# Editing a minibinder against a maltokinase cap domain protein

The target was a maltokinase N-terminal cap domain-containing protein from Corynebacterium, possibly a single domain of it. Its site was made largely of loops and strands, where aromatic side chains lay among small polar residues and accessible backbone groups.

Target sequence: MTEATVHPEATLSPTKDELCAEFSTITERLGSYRAVDPDGEVGIEVIIGRTFSGELGQLFLSYRAADNATKKEIARMDHSVLGERSVAFGADDRVAKAEFKRIVEESDVSAGFVDREDNDIPQRFTAYGTGGEGEFFCYSTLIDEPKAPGQLRVIDHETGADYLAGAVVPRASRRKA

Starting minibinder, 79 residues: MTEKELKDLIVKILVELRDELKEEFLKNVKDGDSMVVDSPSGGIFIPNAKPYIIDQINYTIDLMIKSIFKKLGLSLTPN

The two are predicted to dock like this:
Amino acid sequence: MTEATVHPEATLSPTKDELCAEFSTITERLGSYRAVDPDGEVGIEVIIGRTFSGELGQLFLSYRAADNATKKEIARMDHSVLGERSVAFGADDRVAKAEFKRIVEESDVSAGFVDREDNDIPQRFTAYGTGGEGEFFCYSTLIDEPKAPGQLRVIDHETGADYLAGAVVPRASRRKA
Amino acid sequence: MTEKELKDLIVKILVELRDELKEEFLKNVKDGDSMVVDSPSGGIFIPNAKPYIIDQINYTIDLMIKSIFKKLGLSLTPN
């Protein structure tokens, strides 16, 4: 299991609540889960919160150093600990998608959270993979569907519920004329 | 009608419209429907994409209605 260092005392501009308000239907942030870029360059997070329609929504984001912004940046964030960050949708970030694809395909788990002193930080939401193969997609909500291969699942530890959160989808075979 | 009463009526109508649009767009989604999704590696053909299509329809309609609430200075007031 990988560990993500979180900085709960950091000040952010925009805040994560502001990112949710601008780029999602989430109106009440509840928590998140993360994957760890093995090269240590890309922050990878899925924010979970209550949506406008009352569902549990997801906002999949990547964070990069400002001089490493490479794709469809959606915001610039001042992080009081890490400095200026380039924010993008995780769906538009090859590294973020690759790491969740790996988690699904290898039946791995989302990162544990630690502070700068390596103390465990409690997590309401954790994710795990169910195997399979293919391109990773993160759903915009947590979905009450039965567990099956090829999925990213999210457990809400406050309720015990286990949701479909994403999937890997194999490329379709070519049809012959 | 007071300003508050008018705003409450508009909120009610927009919530009802949100639900009606979701029902209308979802009624034709079938098992086995397929989709092409853009990705950094190019377009991906997804067979059996019903859960993804449903998720995207619901999300898009919520974004549209949320945008209208923002432009009108309205909010949902639960309970």

At the start, the binder's second helix ran from target Tyr139 and Ser140 to target Thr25 and Phe52. Its first helix reached target Ser53, and its strands lay near target Phe137 and Val169. Nothing here was measured in an experiment: structures and binding effects alike were predicted by computation. Each mutant was built on and compared with the best design so far, called the template.

1. Arg18Gln+Tyr59Arg+Leu63Pro was predicted to be harmless but no help, and was not kept. Binder Gln18 all but lost touch with target Phe52 and Ser53, as did Pro63 with target Thr25. Binder position 59 traded a hydrogen bond to the backbone of target Phe23 for one to that of Cys138. New contacts, including a salt bridge from binder Lys22 to target Glu55, may have offset the losses.

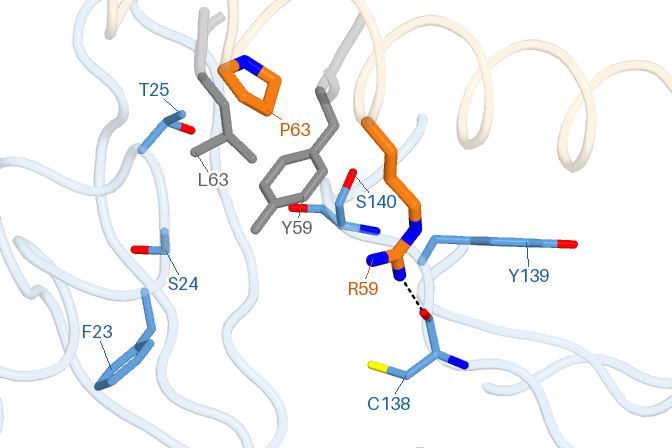
Tyr59Arg and Leu63Pro near target Phe23, Thr25, Cys138 and Ser140, with old side chains gray, new ones orange and target residues blue. These views use one predicted model apiece and draw its polar contacts as dashes; the text follows the consensus of the predictions, so the two can differ.

2. Tyr59Asn ranked level with the template, which stayed in place. The smaller side chain on the second helix still rested against target Ser140, but gave up target Thr25 and the bond to the Phe23 backbone. The aromatic ring therefore seemed dispensable.

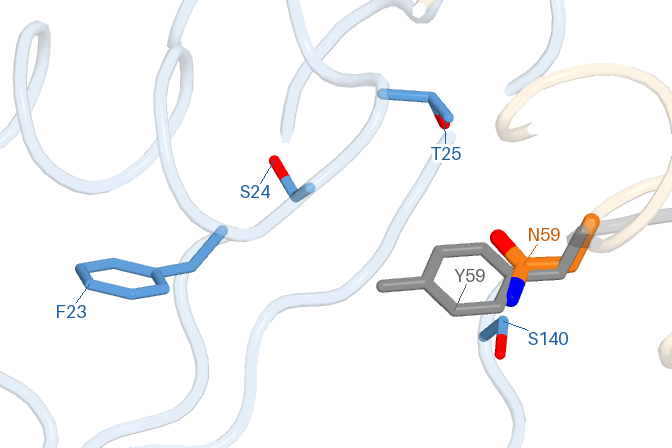
Tyr59Asn beside target Phe23, Thr25 and Ser140.

3. Asp55Glu was predicted to weaken binding greatly and was discarded. Binder Asp55, on the second helix, had lain against target Tyr139 and hydrogen-bonded to the backbone and side chains of target Ser140 and Thr141. The mutant could not be placed reliably. Glutamate keeps the charge but adds a methylene, so these bonds probably required aspartate's exact reach.

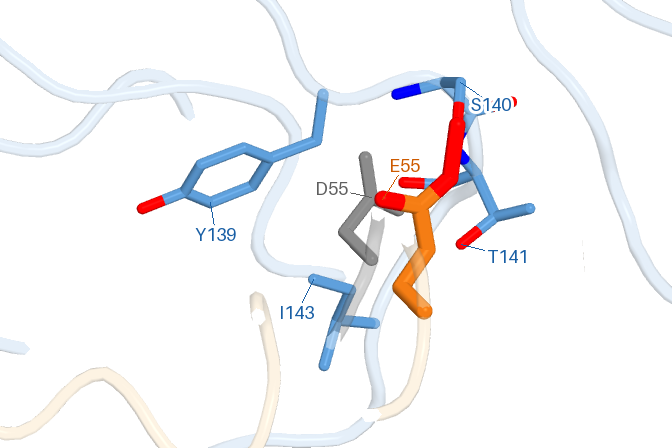
Asp55Glu with target Tyr139, Ser140 and Thr141.

4. Phe69Leu left the modelled interaction about as strong and was not adopted. Leucine, late in the second helix, leaned on target Phe52 as phenylalanine had, suggesting that a nonpolar side chain sufficed without a ring.

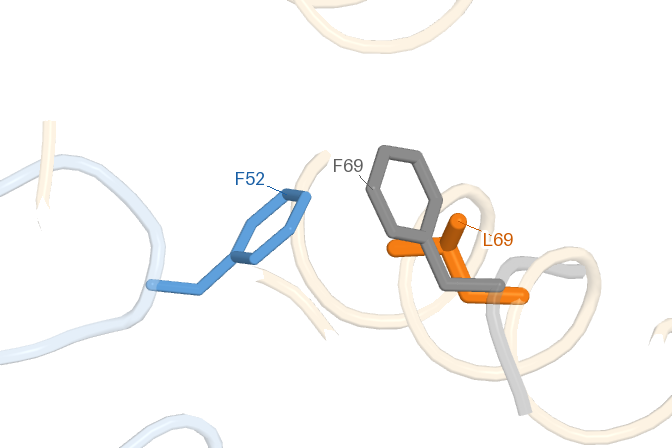
Phe69Leu next to target Phe52.

5. For Ile44His the predicted effect was neutral, and the template was unchanged. On the binder's second strand, histidine retained contact with target Glu135 and Phe137, added a hydrogen bond to Glu135, and reached target Val169, Pro170 and Arg171. The cost of stripping water from a polar ring may have cancelled those gains.

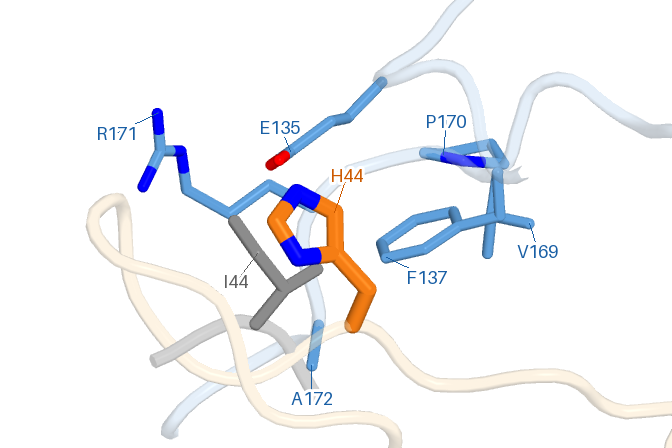
Ile44His among target Glu135, Phe137, Val169 and Arg171.

6. Phe45Tyr+Tyr52Gln+Lys66Ala ranked lower and was dropped. In the template, binder Phe45 touched target Ala172, binder Tyr52 met target Tyr139, and binder Lys66 hydrogen-bonded to the backbone of target Ala21 and Ser24. Alanine cannot make those bonds and glutamine lacks an aromatic face, but with no trustworthy model of the complex and no edit tested alone, the cause stayed open.

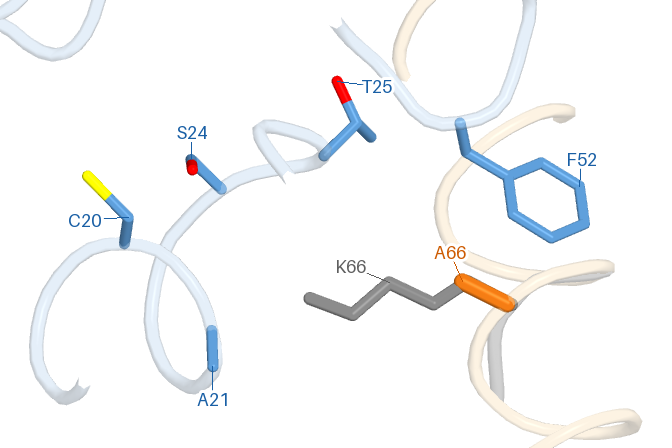
Lys66Ala, laid onto the template's pose, near target Ala21, Ser24 and Phe52.

7. Ser39Phe+Pro47Asn+Ile57Val made little difference to predicted binding and was set aside. These binder positions, in a loop, the second strand and the second helix respectively, had at most grazed the target. None of the replacements engaged it consistently, which probably explained the tolerance.

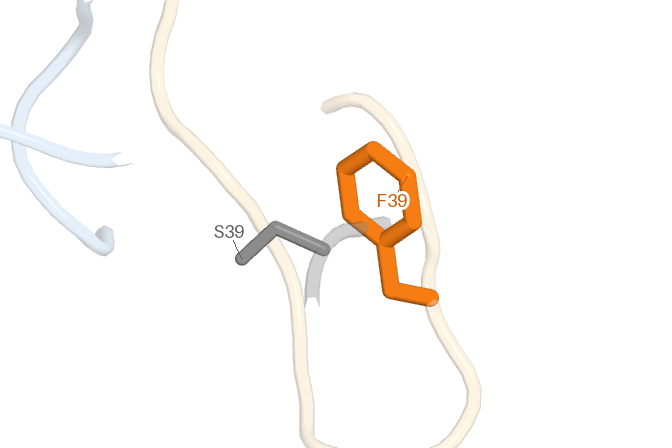
Ser39Phe, with the old binder laid onto the new pose and no target residue near enough to draw.

8. Asp55Lys had a strongly negative predicted effect, so aspartate stayed. No dependable placement emerged for the mutant. A long, positive side chain cannot accept hydrogen bonds from target Ser140 and Thr141. Together with the glutamate result, this suggested a need for a short acceptor.

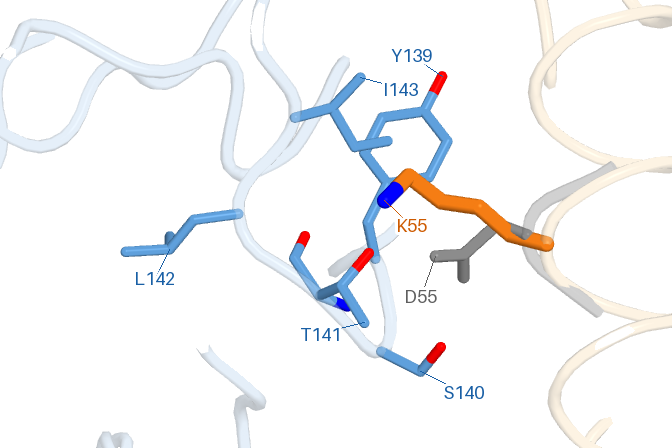
Asp55Lys, laid onto the template's pose, beside target Tyr139, Ser140 and Thr141.

9. Ser41Met+Tyr59Phe+Phe69Leu was predicted to be harmful and was rejected. Its position on the target was uncertain. The edits removed the hydroxyls of binder Ser41, a loop residue that had bonded to target Arg171, and binder Tyr59, which had bonded to the target Phe23 backbone. Since Phe69Leu alone was neutral and position 59 had tolerated other changes, Ser41Met was a plausible but unproven cause.

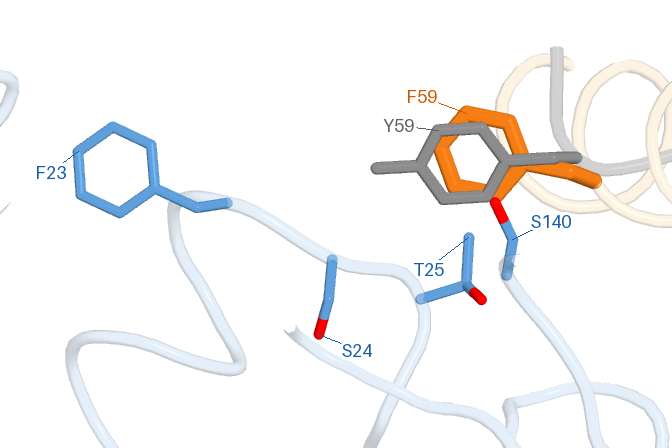
Tyr59Phe near target Phe23, Thr25 and Ser140.

10. With Leu76Met the ranking hardly moved, and leucine was retained. Both side chains, in the binder's closing loop, sat against target Phe52, which again seemed to accept different nonpolar partners.

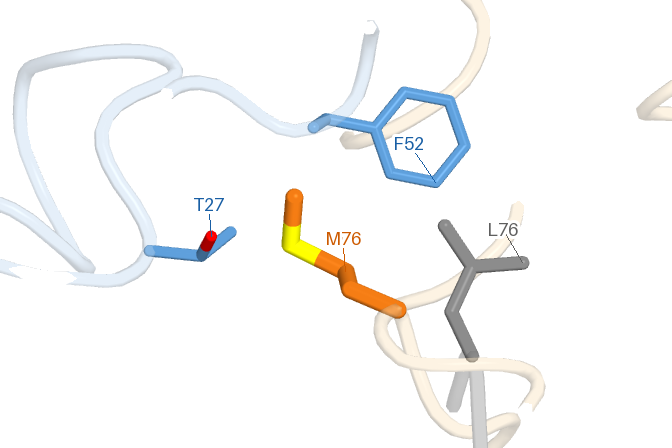
Leu76Met near target Thr27 and Phe52, with the old binder laid onto the new pose.

11. Pro51Asp was predicted to strengthen binding greatly and became the template. Proline, early in the second helix, had rested on target Tyr139, whereas aspartate touched target Leu164 and sat near the like-charged Glu145. Those local contacts did not explain the gain. The whole binder shifted, however: its Arg18 formed a salt bridge with target Glu55, its Val15 met target Ser53, and its Phe45 met target Pro170. This new seating may have outweighed losses such as the bond from binder Lys22 to target Ser53.

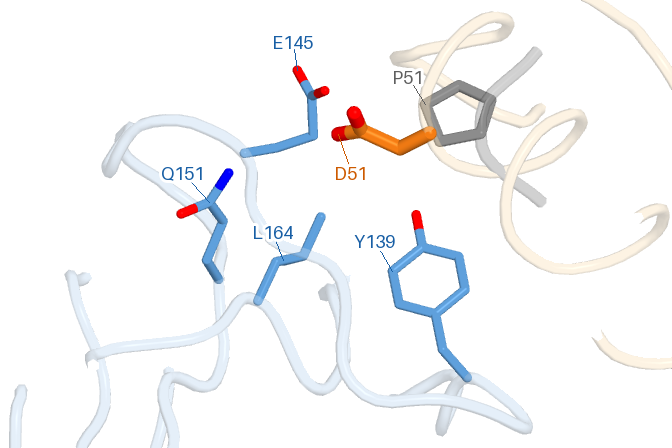
Pro51Asp with target Tyr139, Glu145 and Leu164.

12. Asp51Met+Asp62Thr+Pro78Leu ranked far lower than the new template and was abandoned. Binder Met51 touched target Ile143, Glu145 and Leu164. Binder Thr62, on the second helix, lost aspartate's hydrogen bonds to target Thr51, Phe52 and Ser53. In the closing loop, binder Leu78 reached target Phe52 while binder Leu76 lost it. Added nonpolar contact evidently guaranteed nothing, though no single edit could be blamed.

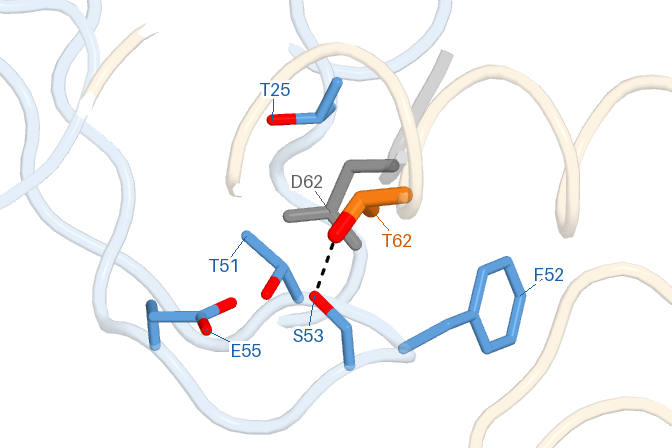
Asp62Thr beside target Thr25, Thr51, Phe52 and Ser53.

13. With Gly43Tyr+Tyr52Arg+Ile54Arg, the modelled interaction got much weaker, and the template stood. Binder Tyr43 reached from its loop to target Lys176, binder Arg52 lay on target Phe137 and Tyr139, and binder position 54 lost target Glu145. The binder moved again and surrendered contacts gained with Pro51Asp, including the salt bridge to target Glu55. That reversal may have caused the decline.

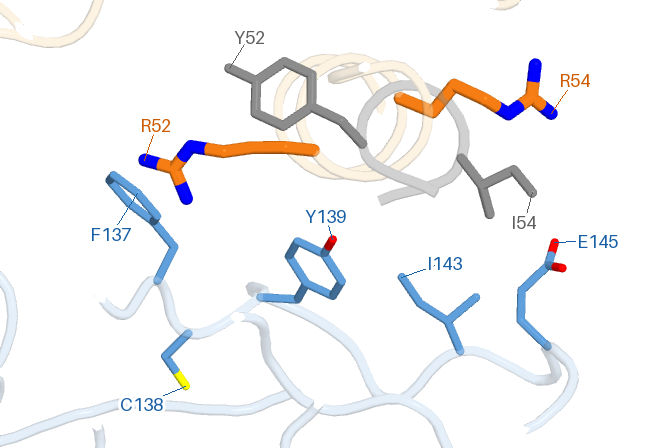
Tyr52Arg and Ile54Arg near target Phe137, Tyr139 and Glu145.

14. Gly42Tyr+Ile44Val+Pro47Ala had a large positive predicted effect, and all three edits entered the template. Where the loop glycine had made no lasting contact, binder Tyr42 nestled against target Ala91, Lys97, Phe136 and Phe137 and hydrogen-bonded to the Cys138 backbone. Binder position 44, which had only brushed target Val169, now paired backbone to backbone with target Ala172 and touched Arg174. Binder Ala47 gave up proline's contact with target Val169, while binder Asp38 gained a salt bridge to target Arg174. Both the added ring and the strand pairing plausibly helped, but their shares could not be separated.

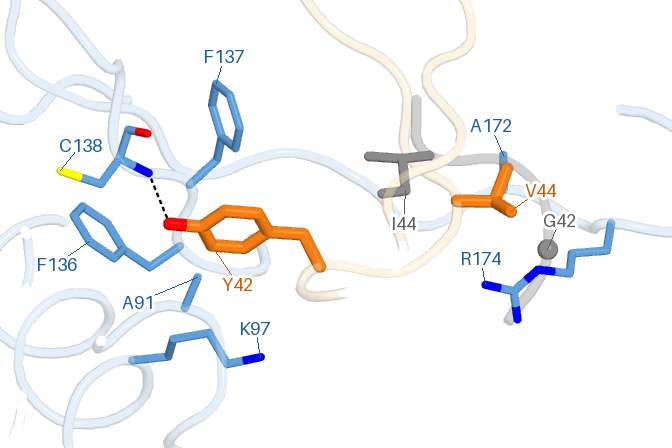
Gly42Tyr and Ile44Val among target Ala91, Phe136, Phe137, Cys138 and Ala172, with the old binder laid onto the new pose.

15. Ile54Met+Asn58Ser+Asp62Leu ranked about even with that template and was not carried forward. Binder Met54 left target Glu145, and binder Ser58 hydrogen-bonded to target Glu55, which asparagine had simply touched. Binder Leu62 replaced aspartate's hydrogen bonds with packing against target Thr51, Phe52 and Ser53. Those bonds thus appeared replaceable in this setting, a caution against blaming their loss alone for mutant 12.

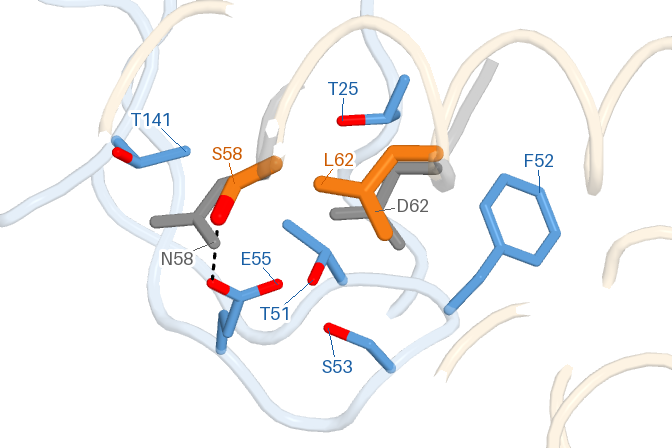
Asp62Leu and Asn58Ser with target Thr51, Phe52, Ser53 and Glu55.

16. Phe45Asp was predicted to weaken binding and was not kept. Phenylalanine on the second strand had covered target Phe137 and Val169, whereas aspartate only skimmed target Val169, Pro170 and Arg171. Binder Ser41 and Tyr42 also lost target Ala91. A short, charged side chain probably suited this nonpolar patch poorly.

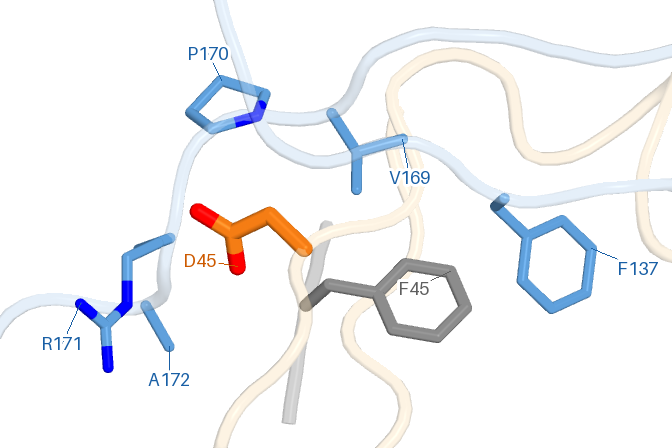
Phe45Asp near target Phe137, Val169, Pro170 and Arg171.

The best design overall was mutant 14, which carried Gly42Tyr+Ile44Val+Pro47Ala+Pro51Asp. It ranked far higher than the start, and its interface was predicted with confidence.

Final sequence: MTEKELKDLIVKILVELRDELKEEFLKNVKDGDSMVVDSPSYGVFIANAKDYIIDQINYTIDLMIKSIFKKLGLSLTPN

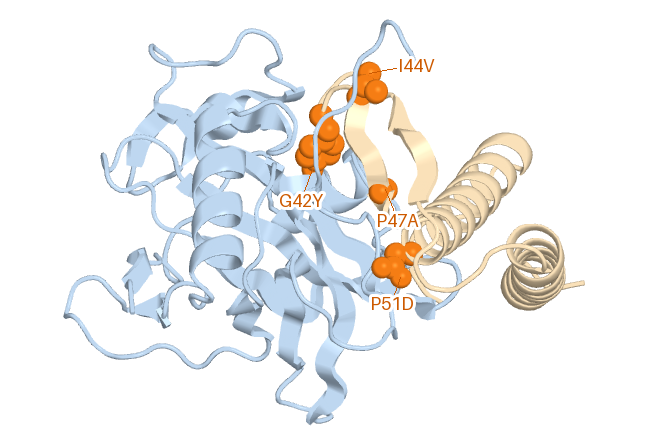
The final complex, with the target pale blue, the binder pale orange and side chains that differ from the start as orange spheres.

The predictions favored a binder anchored by Asp55, whose short side chain bonded to target Ser140 and Thr141, with aspartate rather than proline at binder position 51. They favored binder Tyr42, Val44 and Ala47 as a set, giving aromatic packing around target Phe136 and Phe137 and backbone pairing at target Ala172, along with a large nonpolar residue at binder position 45. Around target Phe52, binder positions 69 and 76 accepted the nonpolar swaps tried, and position 59 was also permissive. The changes predicted to be worth avoiding were lengthening Asp55 or reversing its charge, placing an acid at position 45, and making combined edits that undid the seating gained with Asp51.